Interviewer: The target is a bacterial CMP/dCMP-type deaminase domain-containing protein.

Target sequence: MISFDEMEQVAHQLISPTQLNKYIKYGHVGAVIQSKSGHIYTGINIDTACSMGFCAEHGAIAEMIKQGETRIIRMIAVNRHGNILPPCGRCREFISQIHPENIHAEVKVTQEKVLLLSELLPFDWKKQY

Starting binder: ASIVLSVAIIVAKEYYEQHKEILKRLGTDKEISDSRTVRYNNKEYDFQIKARVAKVWTGQIFYIFNLKVKYNNKEYSKTVALREA

Modelled complex:
Amino acid sequence: MISFDEMEQVAHQLISPTQLNKYIKYGHVGAVIQSKSGHIYTGINIDTACSMGFCAEHGAIAEMIKQGETRIIRMIAVNRHGNILPPCGRCREFISQIHPENIHAEVKVTQEKVLLLSELLPFDWKKQY
Amino acid sequence: ASIVLSVAIIVAKEYYEQHKEILKRLGTDKEISDSRTVRYNNKEYDFQIKARVAKVWTGQIFYIFNLKVKYNNKEYSKTVALREA
């Protein structure tokens, strides 16, 4: 099990900004997630024309699910400037749908602040579904 | 504090280069504790170093260094991760 400071530094090492072509750039954001079993998954963003891109968290989560894991206990993302980025709204919703217990996942949202995913989705529409 | 952070990065990189064969064999459940005195800008810095290995599920290895140093009667710490080339 690694700390948030360790996850932050691993995520930073993933950053390698690349312009692939006129449509695609990637590697401006790195993300690290830690599963309930303690396994570590990483991802980078892919930005595209026509808004078909993937947040860094998506790549990490896709590999986690491929390995048969659905529970996230900690997650962090950092950008090329060294700033911690909260997950976008799509990623918050995505993770919440994967497993009901993921609302307890710890998410570092600033250098000083860790929140639960439930605090980032306080009025969950799925409760009414 | 920025000077201390810059020195910590240098210390971690030098420690990695000097010990990488040992670090390559280190299990992810193990940790090396060590210390290093470094001279920078005519000042000596005594770092405590804890080194460990993190393995991403897909096989990528990162070497993680947790460094602590006292400077001006304050304790500073810095975590450095280096990707295996």

Designer: All structures and binding outcomes here are computed predictions, not measurements.

Interviewer: The first step swaps R52D and F62Y into the binder. Does that improve, impair or maintain binding?

Designer: It likely impairs it severely. In the parent, our best design so far, R52 on strand 2 forms a salt bridge with target E6, and F62 on strand 3 rests against target V10 and Q13. The variant has no reliable placement. Aspartate could repel E6, though the swaps aren't separated here.

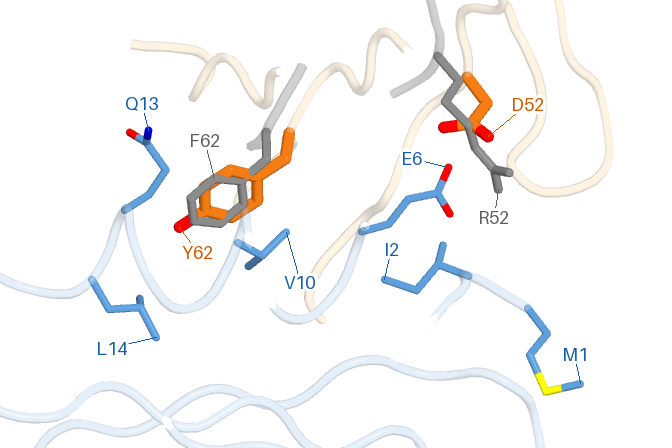
R52D and F62Y near target E6, V10 and Q13, with old side chains gray, new ones orange and target residues blue. In every panel, a dashed line is a polar contact in that particular model; the text goes by what most predictions agree on, which may be fewer bonds.

Interviewer: Is K55L with N66P predicted to improve on the parent?

Designer: No, it is a setback, with an uncertain binding position. K55 only grazes target I40, but N66 hydrogen-bonds to target E6. Proline cannot donate that bond and tends to disrupt strands, which may explain the loss.

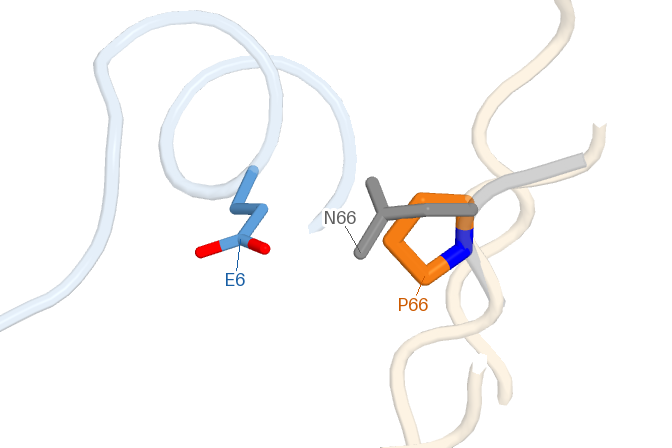
N66P beside target E6.

Interviewer: Does W57A make a better or a worse binder?

Designer: Neither; predicted binding stays comparable, and the parent stands. This loop tryptophan lies against target H39, Y41 and Q67 and hydrogen-bonds to Q67. Alanine keeps only the Y41 contact and the backbone-to-backbone hydrogen bond with target I40, suggesting that the big ring is dispensable.

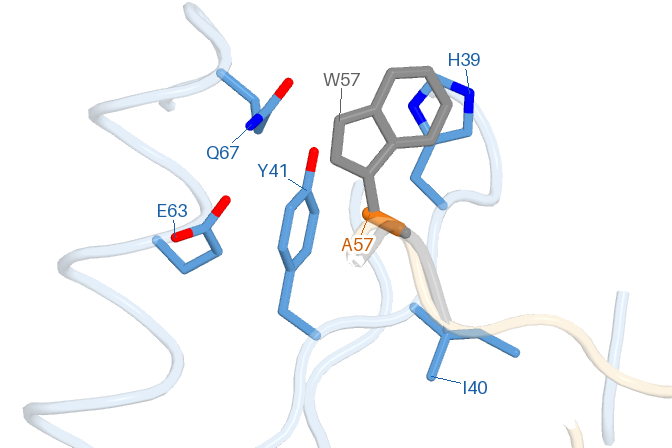
W57A with target H39, I40, Y41 and Q67.

Interviewer: How does A54I compare with the parent in affinity?

Designer: It is predicted to outperform it, and becomes the new parent. On strand 2, alanine hardly reaches target I2 and I40, whereas isoleucine settles against I2. That nonpolar contact plausibly outweighs binder A81 losing touch with target V10.

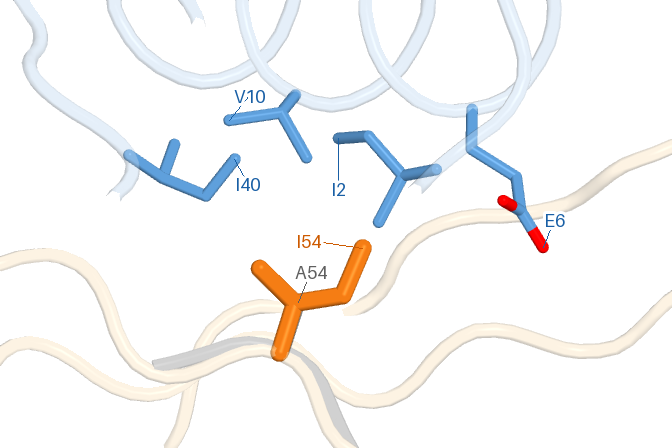
A54I near target I2 and I40.

Interviewer: What is your estimate for R39K with I54L?

Designer: Binding likely holds level, so neither swap is kept. Binder position 39, on strand 1, has no lasting target contact either way. Leucine meets target I2 as isoleucine does, and binder A81 regains target V10. Either branched hydrocarbon seems to serve.

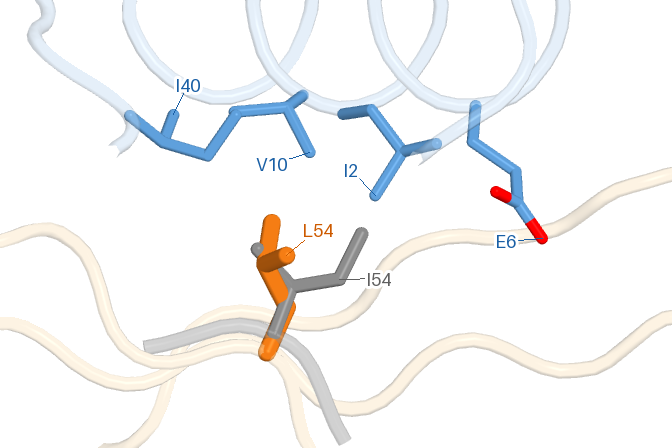
I54L near target I2 and V10.

Interviewer: Would A81N with R83K be an improvement?

Designer: No, the prediction is a long way backward. On the parent's strand 4, A81 sits against target Q9, and R83 hydrogen-bonds to the backbone of target Q13. The variant cannot be placed with confidence. Asparagine adds bulk and lysine has less hydrogen-bonding reach; either could matter.

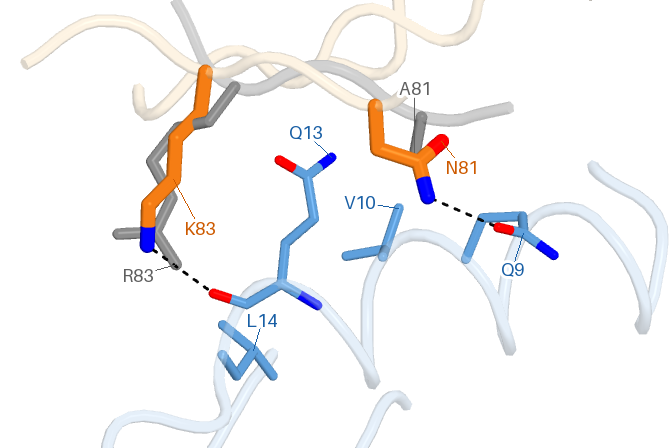
A81N and R83K near target Q9 and Q13.

Interviewer: And A81R alone, better or worse?

Designer: A much worse binder in the model, with no dependable docking. Alanine's methyl group fits against Q9 on the target helix, and I infer there is too little room for a long, charged side chain.

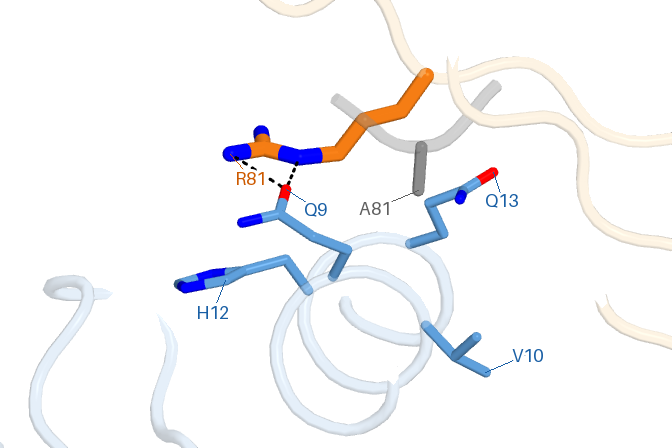
A81R beside target Q9, V10, H12 and Q13.

Interviewer: How does A81H with R83E measure up?

Designer: Its predicted affinity falls far short, and its position is unresolved. Histidine may crowd target Q9, while glutamate cannot donate arginine's hydrogen bond to the target Q13 backbone. Their shares of the damage are unknown.

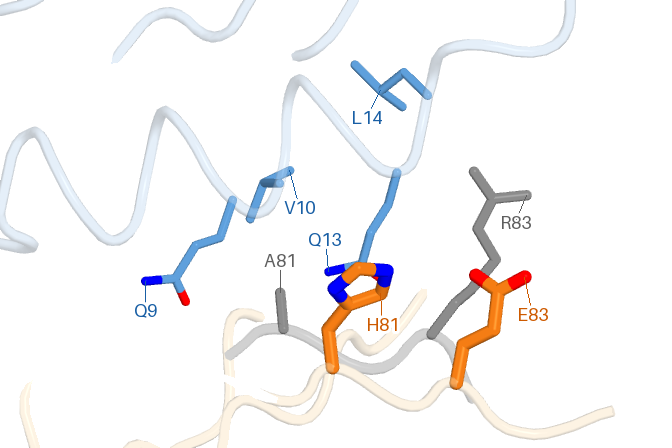
A81H and R83E near target Q9 and Q13.

Interviewer: Does the step combining W57S and T79N help or hurt?

Designer: It likely hurts. Serine, like alanine, keeps the target I40 backbone bond and Y41 contact. On strand 4, T79 lies across target D5, E6 and Q9, but asparagine engages only D5, with a hydrogen bond. Binder N66 loses its bond to E6, although R52 nestles against E6 and A81's backbone bonds to target Q13. Since trimming W57 was tolerated, I suspect T79N, without proof.

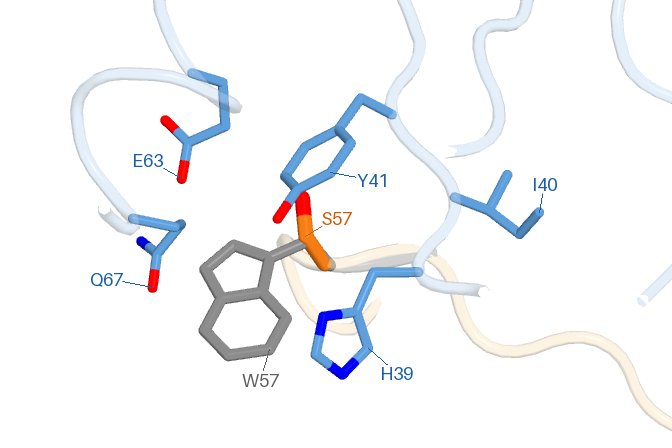
W57S with target H39, I40, Y41 and Q67.

Interviewer: Is I54R expected to beat the parent?

Designer: No, it loses ground. Where isoleucine contacts target I2, arginine also reaches I40, hydrogen-bonds to the M1 backbone and forms a salt bridge with E6. But binder R52 and N66 both lose their bonds to E6. The newcomer seems to displace that glutamate's existing partners, so its added contacts come at a price.

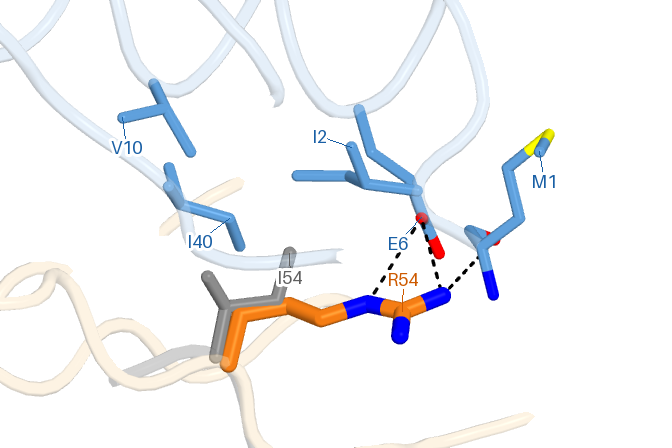
I54R with target M1, I2, E6 and I40.

Interviewer: Which way does F62L take the binder?

Designer: Toward far weaker predicted binding, with no trustworthy arrangement. Phenylalanine covers target V10 and Q13. Leucine is also nonpolar, so the broad, flat shape of the ring probably matters here.

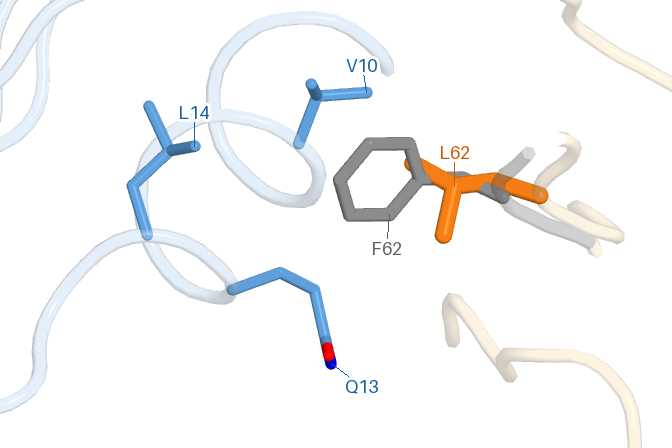
F62L near target V10, Q13 and L14.

Interviewer: Where does R52Q with A81L stand against the parent?

Designer: Far below it in the prediction, and without a clear binding mode. Neutral glutamine cannot form the salt bridge with target E6, and leucine enlarges the small residue facing target Q9. Either could be responsible.

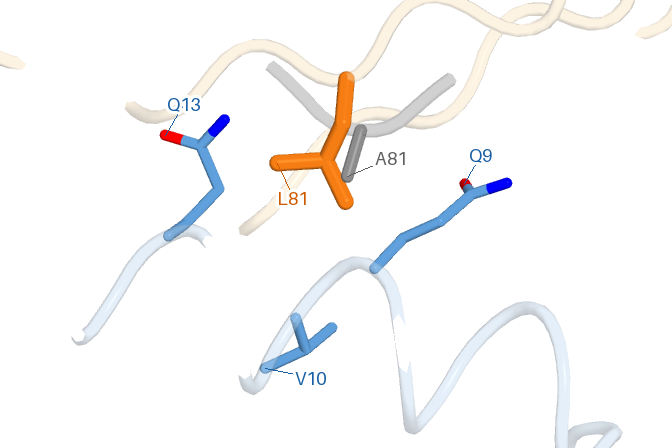
A81L near target Q9, V10 and Q13.

Interviewer: And the likely effect of R52W with A81L?

Designer: A severe impairment, again with no settled placement. Tryptophan also removes the charge facing target E6. Both steps share A81L, so crowding at target Q9 could explain both, and they say little about position 52 alone.

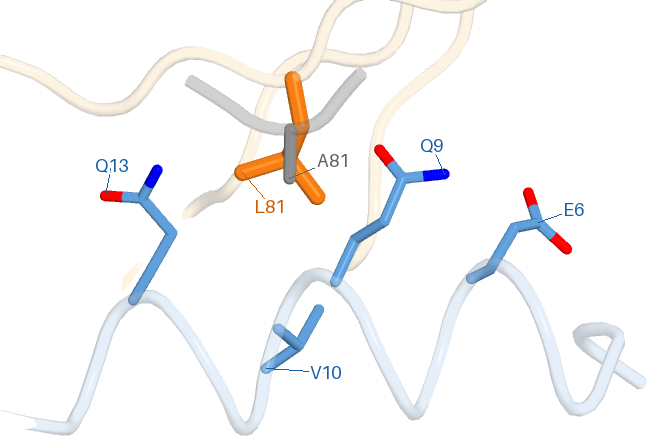
A81L near target E6, Q9, V10 and Q13.

Interviewer: Is V56Y with I64L a predicted gain?

Designer: No, a large loss, and the model cannot seat the binder reliably. In the parent, V56 fits against I40 and T42 on the target's strand, and I64, on strand 3, leans on target E6. Tyrosine may be too big for valine's place, though leucine could contribute.

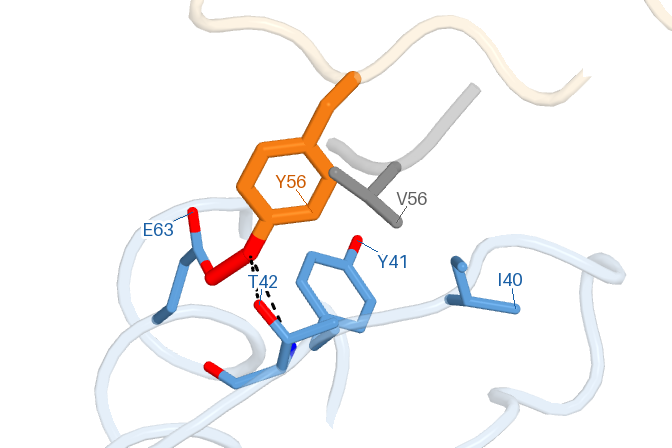
V56Y near target I40, Y41 and T42.

Interviewer: Does Q60S with I64L bind better or worse?

Designer: Worse, as modelled. Serine gives up Q60's faint touch on target L14, while leucine still meets target E6. Binder T58 gains a hydrogen bond to target E63 and contact with Q67, and A81's backbone bonds to Q13. Meanwhile, W57 loses its Q67 bond and T79 leaves D5. These mixed shifts don't clearly explain the decline.

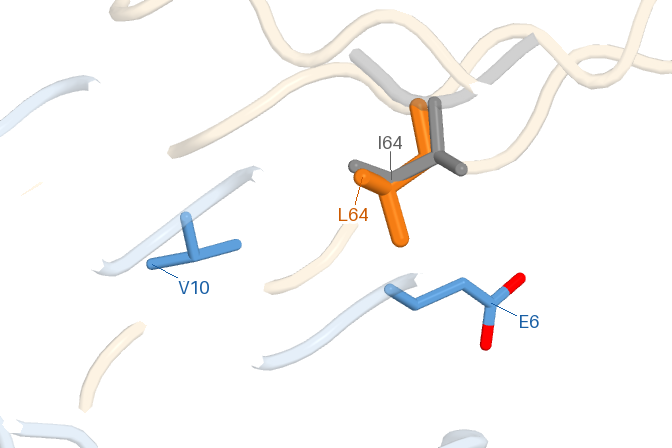
I64L beside target E6 and V10.

Interviewer: How does F62N with R83Q compare?

Designer: It falls short in predicted affinity. N62 keeps target V10 but loses Q13. Q83 rests against Q13 without arginine's bond to its backbone, and binder A81 gains contact and a backbone hydrogen bond there. Losing the ring may be costly, but this milder decline than with F62L shows that size alone doesn't explain it.

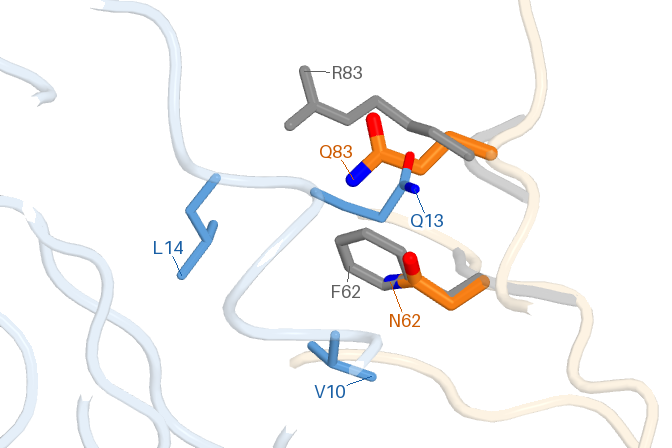
F62N and R83Q near target V10 and Q13.

Interviewer: Would W57K with T79N strengthen or weaken binding?

Designer: It likely weakens it greatly, leaving the docking in doubt. The parent's W57 meets target H39, Y41 and Q67, and T79 spans D5, E6 and Q9. Serine at 57 fares less badly alongside the same T79N, so lysine's length or charge seems unwelcome in this setting.

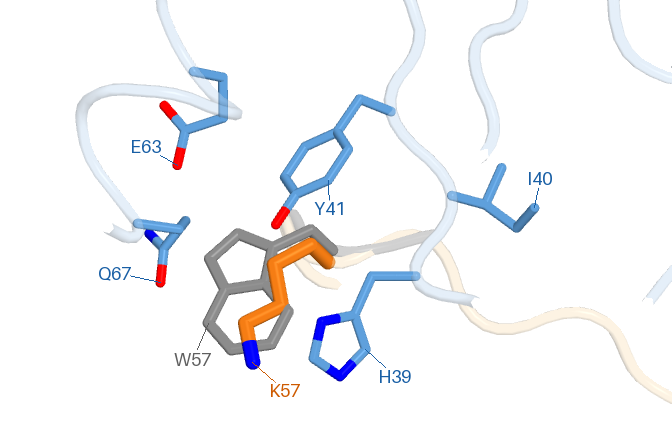
W57K with target H39, I40, Y41 and Q67.

Interviewer: Is R52K with F62Y an advance on the parent?

Designer: Yes, a predicted improvement, and it becomes the parent. Lysine preserves the salt bridge with target E6 and also lies against that residue. Tyrosine keeps a ring over target V10 and Q13. Neither swap earns sole credit, but F62Y also appears in the first step, which points to R52D as the likely trouble there.

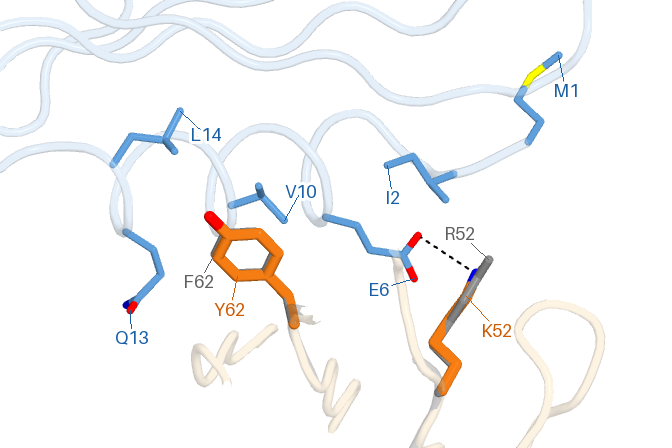
R52K and F62Y near target E6, V10 and Q13.

Interviewer: Do T58S and L82I make a better or a worse binder?

Designer: A better one by prediction, and both are kept. In the parent, loop residue T58 has no persistent target contact, and serine only brushes target E63. Position 82 on strand 4 has none before or after. The contacts don't explain this gain.

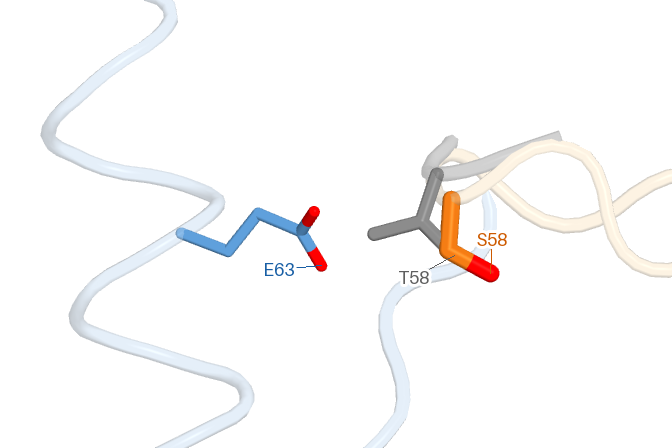
T58S beside target E63.

Interviewer: Which design comes out best overall?

Designer: The one carrying R52K, A54I, T58S, F62Y and L82I. It is predicted to bind far better than the start, with a confidently modelled interface.

Its sequence is: ASIVLSVAIIVAKEYYEQHKEILKRLGTDKEISDSRTVRYNNKEYDFQIKAKVIKVWSGQIYYIFNLKVKYNNKEYSKTVAIREA

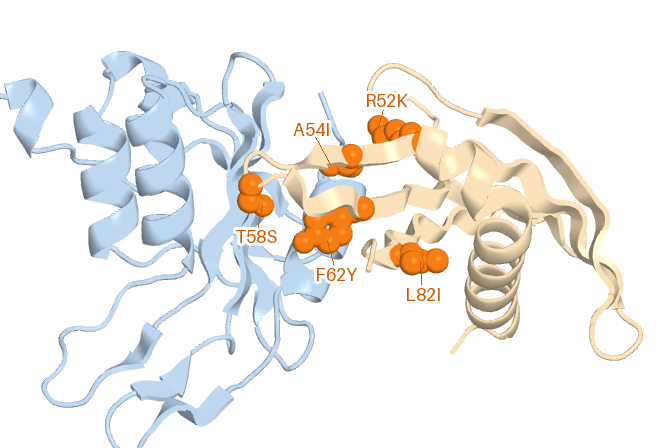
The final complex, with the target pale blue, the binder pale orange and side chains that differ from the start as orange spheres.

Interviewer: What does this target want from a binder?

Designer: The predictions favor a positive charge at binder position 52 facing target E6, supported by N66's hydrogen bond and by I64 and T79. They favor isoleucine or leucine at 54 against target I2, an aromatic ring at 62 over V10 and Q13, and alanine at 81 against Q9. Compact V56 sits on target I40 and T42, and position 57 bonds to I40 through its backbone, with tryptophan or alanine serving about equally. R83 stays, though its bond to Q13 is absent from the final model.

They disfavor enlarging 81, leucine at 62, and an arginine at 54 competing for E6. On evidence from paired swaps only, I would also avoid aspartate at 52, tyrosine at 56, lysine at 57, proline at 66 and asparagine at 79.